Design review of a minibinder against human C2CD3

The target is a stretch of human C2 domain-containing protein 3 (C2CD3): SSGLLDVGLRYRRSPRTAEGVLAARTVSISVQIIRACGLQAAAKALAEREPALQFSATVGVNASVTTHLSFLPQGEQRRTHPVACSFCPEFSHHVEFTCNLVTQHCSGEACFLAELLEFAEVIFAVYHENTKSASDIISIESCKEYLLGVVKVPTKELLIKRSGITGWY

The starting design is an 80-residue minibinder: SEKIFIYVRGDSFEKLWEIAKKIVEEARKLGLYIIVTYDPKTGTLIILITGDSPEELEKVVELAKEIAEKYGAKVEVRRE

This is the structural model for those sequences.
């Protein structure tokens, strides 16, 4: 596969006061999903097994991206709106995760957010979406999605780099 | 937001592709969200548009009817 995703990550904490380490109780982890490219190969591969995808493999996919911060529950993931008929979609989407500076490990023990970020990842999943046929449609779910690719970006460097992390992955 | 489903039936994949491209272009200009699906069992192009402006959604529906008529394709619309 030659698909790539252009993203940015930024970590911002409140400035420390001269008097203490508890100046910030929350931290914002900002994630920007800018665009993708090179999705044709993944779409073509899916179309080999899914005849319903032949049209999309020719004209472009209905792309969307989910974003999940690995130490948060899966239900906290976020999703872009779809961009139709493109192998190089522009999303220009921003997601912000607000996290407590002192939080809980999955074991229930209190820990600093930095301990989680050292080993955490932001997980991006790129999907193609198809509308289900009219005869199959219940008003709640009208689409079926197909995974095109997954990108994982470690959060470790956010602890060091003031300007954050940006680029193609 | 509102959803409108537009079903386009034609006898040619190439015609359906041309119709899809034009509709996607217009939906993008109007700031609407759109996905385009092809059902090969019925030869049907399924176009789902989503937006907050009923007026803008109806503009795309009317364009779809105009384009499909030009290509000799049949159109059915369902509003949700």
């Amino acid at each position: 596969s030659s698909g790539l995703l252009d993203v940015g990550l930024r970590y911002r904490r409140s400035p420390r006061t001269a008097e203490g380490v508890l100046a910030a109780r929350t931290v914002s982890i900002s994630v920007q999903i800018i665009r993708a490219c090179g999705l044709q190969a993944a779409a073509k591969a899916l179309a080999e097994r899914e005849p319903a995808l032949q049209f999309s493999a020719t004209v472009g996919v209905n792309a969307s991206v989910t974003t999940h911060l690995s130490f948060l529950p899966q239900g906290e993931q976020r999703r872009t709106h779809p961009v139709a008929c493109s192998f190089c979609p522009e999303f220009s989407h921003h997601v912000e995760f607000t996290c407590n500076l002192v939080t809980q490990h999955c074991s229930g023990e209190a820990c600093f957010l930095a301990e989680l970020l050292e080993f955490a990842e932001v997980i991006f999943a790129v999907y193609h979406e198809n509308t289900k046929s009219a005869s199959d449609i219940i008003s709640i779910e009208s689409c079926k999605e197909y995974l095109l690719g997954v990108v994982k970006v470690p959060t470790k460097e956010l602890l060091i780099k003031r300007s954050g992390i940006t680029g193609w992955y | 937001s509102e959803k409108i489903f537009i079903y386009v039936r034609g006898d040619s994949f190439e015609k359906l592709w041309e119709i899809a491209k034009k509709i996607v272009e217009e939906a993008r200009k109007l700031g609407l969200y759109i996905i385009v699906t092809y059902d090969p069992k019925t030869g049907t192009l399924i176009i789902l548009i989503t937006g907050d402006s009923p007026e803008e959604l109806e503009k795309v529906v009317e364009l779809a009817k105009e384009i499909a008529e030009k290509y000799g394709a049949k159109v059915e619309v369902r509003r949700e």

The site on the target combines a hydrophobic helical patch around F55 and V59, strand residues N62, A84 and C85, and loop residues H81 and P82. Another strand contributes E129, N130 and T131. The binder's first helix presents F13 and W17 to the helical patch and V24 to A84 and C85. Its second strand crosses the site from Y33 to Y38, with a hydrogen bond from the backbone of V36 to target N62.

All structures and binding effects here come from computation, not measurement. Each variant is made from the working design, the best one so far, and compared with it.

Swap in K to Y at position 3 and I to V at position 34, and the design ends up a far weaker binder by prediction. Binder K3, on the first strand, has no lasting target contact, and I34, on the second, only grazes target P82 and A84. The variant cannot be placed reliably on the target, a loss these sparse contacts do not explain.

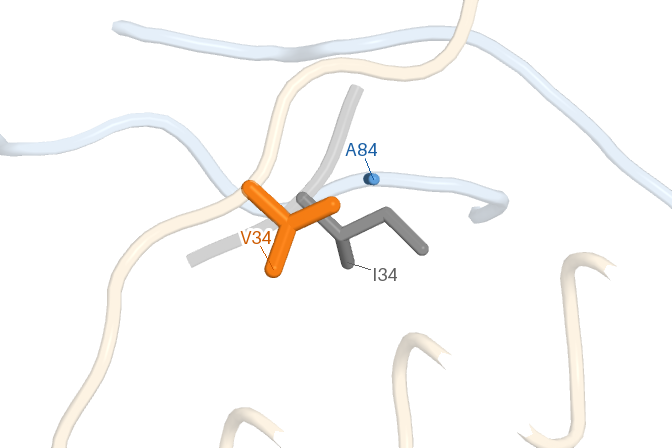
I to V at position 34 beside target A84, with the old side chain gray, the new one orange and the target blue. Dashes in these pictures mark polar contacts in a single prediction; only those that persist from model to model count as bonds in the text.

With T to Y at position 37, the modelled association deteriorates sharply. Binder T37, on the second strand, rests against target N130 and T131 and hydrogen bonds to the T131 backbone. With tyrosine, no dependable binding mode emerges. Its ring probably needs too much room and holds the hydroxyl too far out to make that bond.

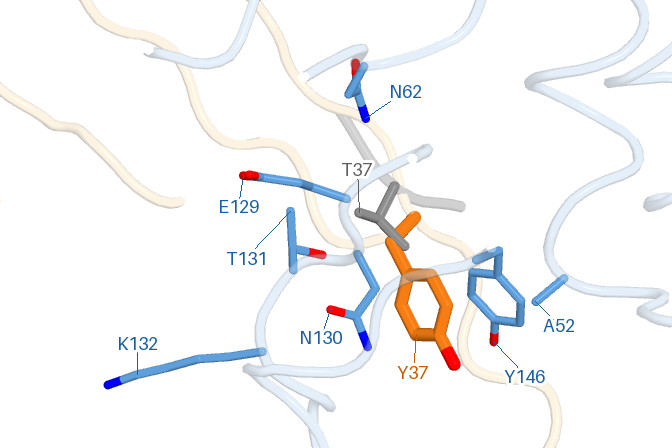
T to Y at position 37 among target residues including N62, E129, N130 and T131.

Applied to the starting design, V to I at position 24 is predicted to be highly beneficial for binding. Both side chains reach from the first helix to target A84 and C85, and the extra methyl group plausibly fills the space over these small residues better. The gain comes even though binder F13, P40 and L45 lose their contacts with target T58, A52 and F55, respectively. This becomes the working design.

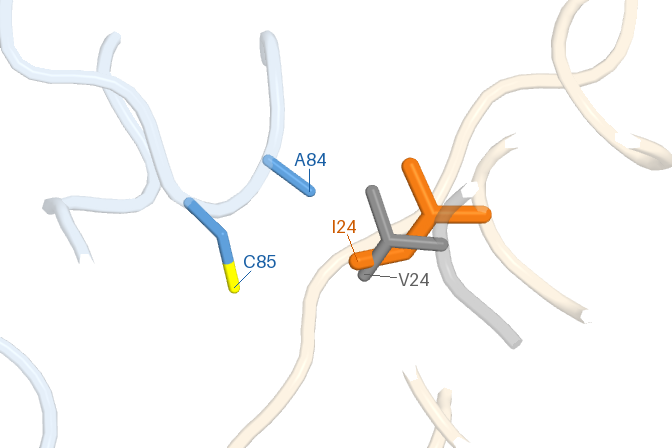
V to I at position 24 beside target A84 and C85.

Introduced into this new background, K to Y at position 3 and I to V at position 34 give a computed affinity that is probably compromised. Binder K3 brushes target S142, whereas Y3 finds no steady partner. V34 settles against target A84, binder T37 gains a hydrogen bond to target N130, and binder L45 regains target F55. These added contacts do not account for the likely decline, and neither change is kept.

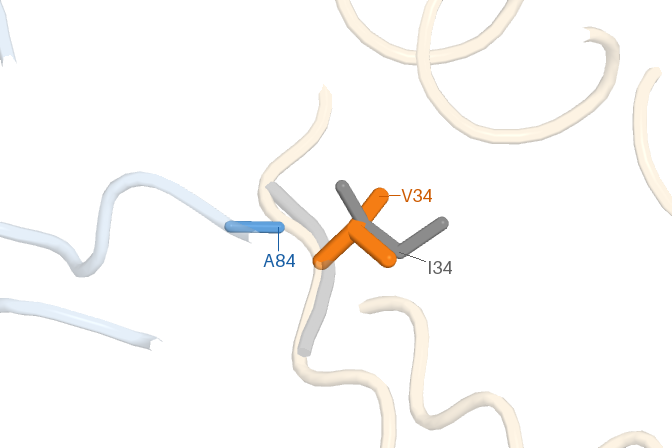
I to V at position 34 next to target A84.

Swap in I to V at position 24, Y to M at position 33 and V to S at position 36, and predicted binding ends up much weaker. In the working design, I24 covers target A84 and C85, Y33 lies against H81 and P82, and V36 touches F55 and C85. The variant sits differently, with V24 on target Q104, M33 on F119, and S36 hydrogen bonded to V102 and Q104. Trimming hydrophobic surface at all three positions may undo the original fit, though no single change can be blamed.

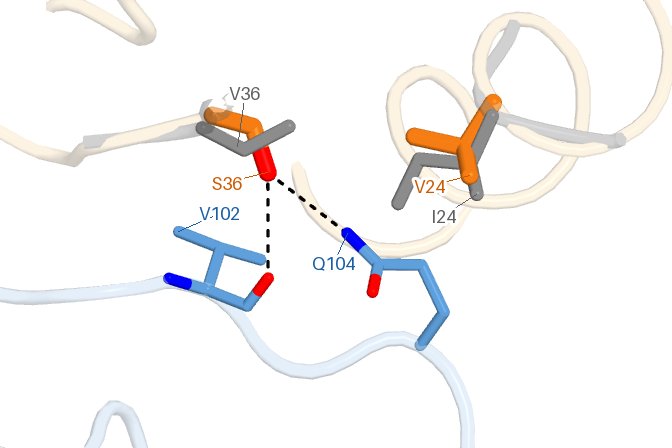
V to S at position 36 and I to V at position 24, with target V102 and Q104.

With K to T at position 3 and Y to W at position 33, the association is expected to deteriorate greatly. The light touch of K3 on target S142 and the packing of Y33 on H81 and P82 give way to an uncertain placement. The larger indole may fit that loop poorly, but its effect cannot be separated from that of T3.

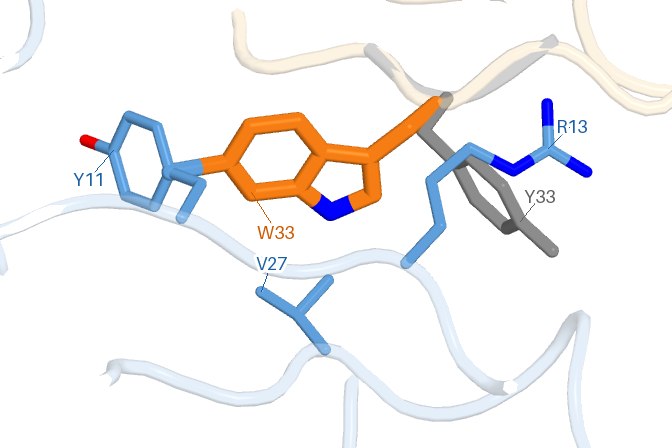
Y to W at position 33, with target Y11, R13 and V27.

Applied together, E to T at position 2, I to V at position 34 and R to I at position 79 are predicted to be about neutral for binding. Positions 2 and 79, on the first and fourth strands, have no stable target contact before or after. V34 again meets target A84, with no net benefit in this combination, and the working design stays as it is.

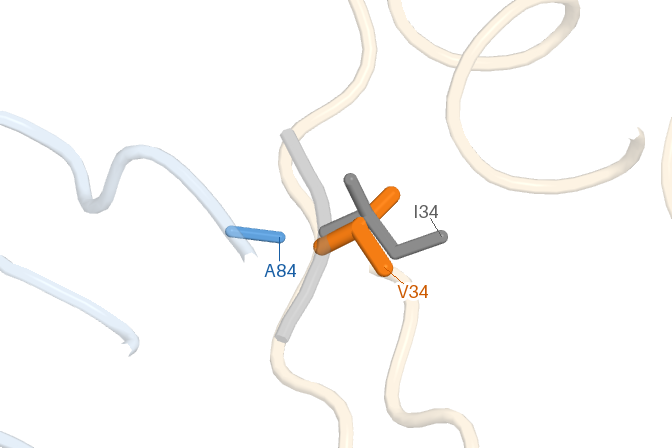
I to V at position 34, shown with target A84.

Introduced as a set, D to L at position 11, I to V at position 23, I to V at position 34 and V to A at position 60 give an improved predicted affinity. Loop position 11 and helix positions 23 and 60 stay off the interface, while V34 turns a glancing contact into packing on target A84. Because that contact also appears in variants that do not improve, the other changes may contribute through the binder's fold. All four are carried forward.

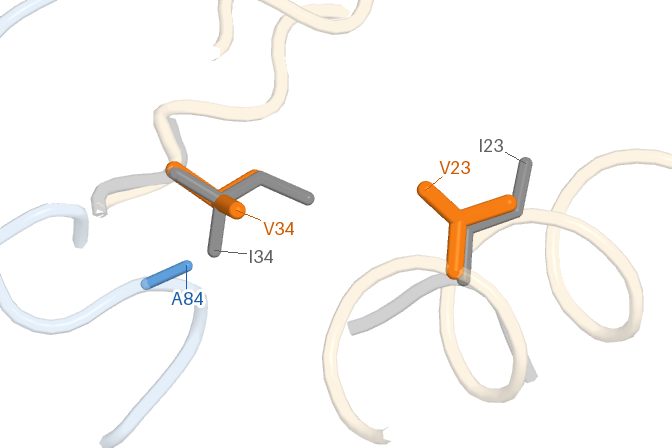
I to V at positions 34 and 23, with target A84.

Swap in L to D at position 11 and P to L at position 40, and the modelled binder ends up far weaker. Neither loop residue holds the target in the working design, yet the variant has no trustworthy placement. Aspartate at 11 is compatible with the earlier complexes, so suspicion falls on losing the proline, which may shape the loop after the second strand.

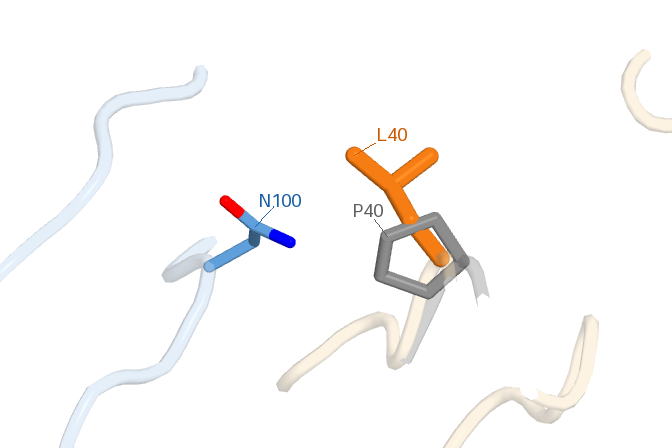
P to L at position 40, with target N100.

With F to W at position 13 and A to V at position 64, the computed association worsens markedly. Binder F13 lies on target F55, whereas W13 meets target L22, A24 and V102 in a different binding mode. Position 64, in the second helix, touches the target in neither form. Added bulk there might disturb the fold, but the two effects are not isolated.

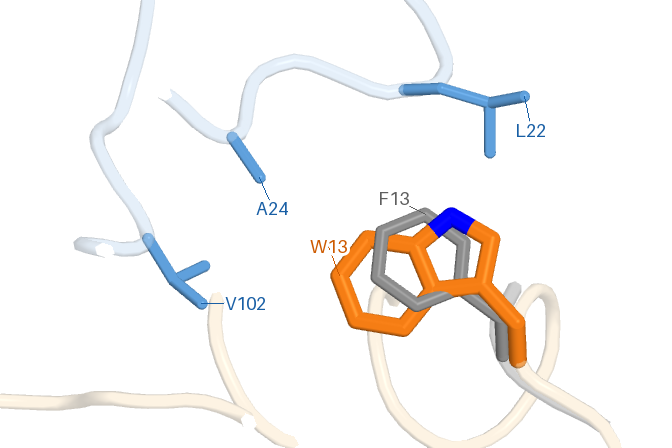
F to W at position 13, with target L22, A24 and V102.

Applied at once, Y to I at position 7, F to Y at position 13, I to N at position 35, V to S at position 36 and D to L at position 39 are predicted to be severely detrimental to binding. Beforehand, binder Y7 and D39 have no steady partners, F13 touches target F55, I35 meets N62, P82 and E129, and V36 meets F55 and C85. Afterward, no convincing complex forms. Making the middle of the second strand polar is a plausible cause, although five changes leave room for others.

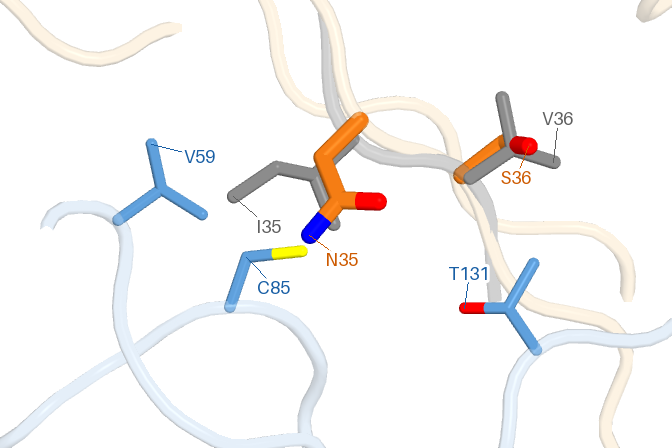
I to N at position 35 and V to S at position 36, with target V59, C85 and T131.

Introduced together, V to I at position 8, R to E at position 9, L to M at position 11, F to W at position 13 and A to V at position 60 give a modelled affinity that is improved. Of these positions only 13 contacts the target, where tryptophan keeps F55 and extends to V59. Elsewhere, binder L45 picks up target F55 and binder R78 reaches target I137. The broader ring may cover the helical patch better, though it cannot take sole credit. Its fit here suggests that the earlier loss with W13 depends on V64 or the surrounding sequence. All five changes enter the working design.

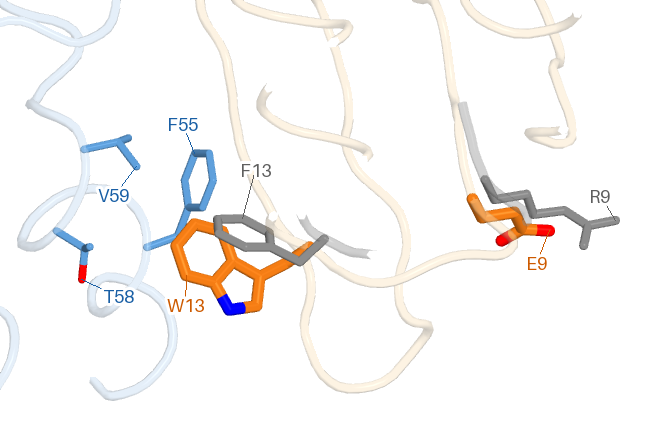
F to W at position 13 and R to E at position 9, with target F55, T58 and V59.

Swap in E to K at position 25 and V to A at position 60, and the binder is expected to end up much weaker. Neither helix residue has a steady target contact, so the interface does not explain why the placement becomes unreliable. Reversing the charge next to I24 may unsettle the first helix, or alanine may leave this version of the fold underpacked.

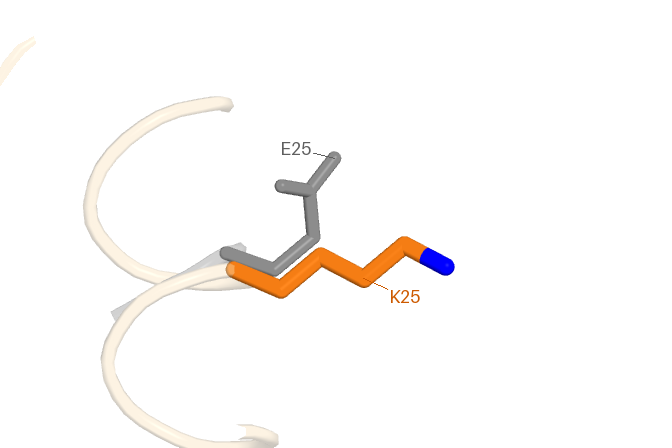
E to K at position 25, with no target residue near enough to draw.

With M to L at position 11, K to R at position 41 and V to A at position 60, the predicted association deteriorates steeply. None of these residues engages the target beforehand, and the variant finds no well-defined position. It shares A60 with the previous variant, which suggests that this background needs valine. However, both L11 and A60 belong to an earlier improvement, so neither is unfavorable everywhere.

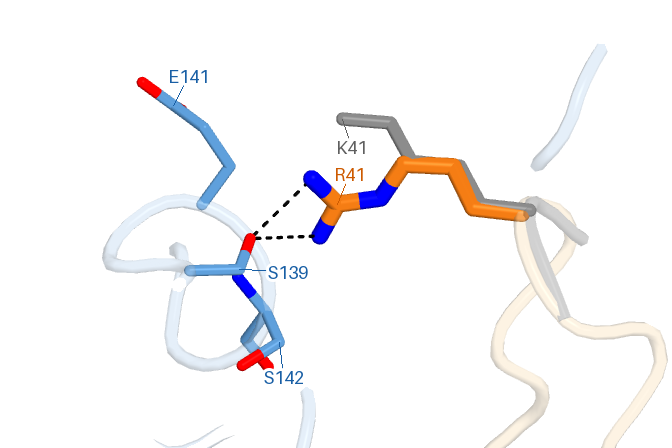
K to R at position 41, with target S139, E141 and S142.

The best design overall is the working design that carries I8, E9, M11, W13, V23, I24 and V34, with position 60 back at its original valine. It has a confidently modelled interface and is predicted to bind far better than the start.

Its sequence is: SEKIFIYIEGMSWEKLWEIAKKVIEEARKLGLYVIVTYDPKTGTLIILITGDSPEELEKVVELAKEIAEKYGAKVEVRRE

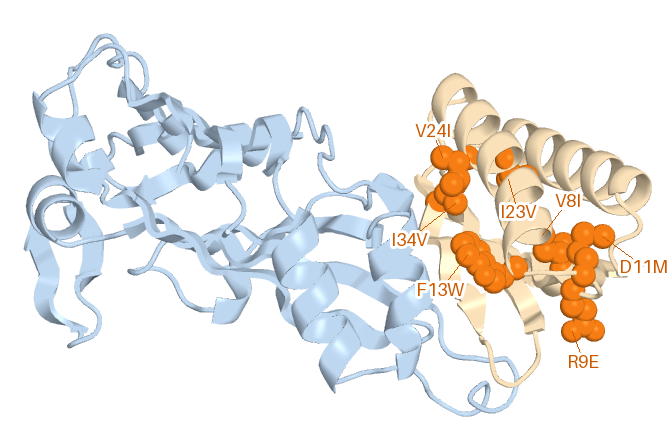
The final complex, with the target pale blue, the binder pale orange and side chains that differ from the start as orange spheres.

Against this target, the predictions favor a hydrophobic helix face beside a closely fitted strand. On the binder's helix, the clearest preference is isoleucine over valine at 24, against target A84 and C85. Aromatic residues at 13 and 17 cover target F55 and V59, with binder Y38 and L45 also gathering around F55. Along the strand, the favored pattern is tyrosine at 33 for target H81 and P82, branched hydrophobic residues at 34 through 36 with the backbone hydrogen bond to target N62 intact, and a small threonine at 37 bonding to the backbone of target T131. Binder K3, F5, Y7, I46 and R78 add contacts with the target segment from T131 to S142.

The predictions argue directly against tyrosine at 37. On the less certain evidence of combined changes, they also discourage polar residues at 35 and 36 and replacing Y33 or P40. Positions away from the interface, including 25, 60 and 64, deserve care too, since changes there accompany large predicted losses and the same substitution can fare differently in another background.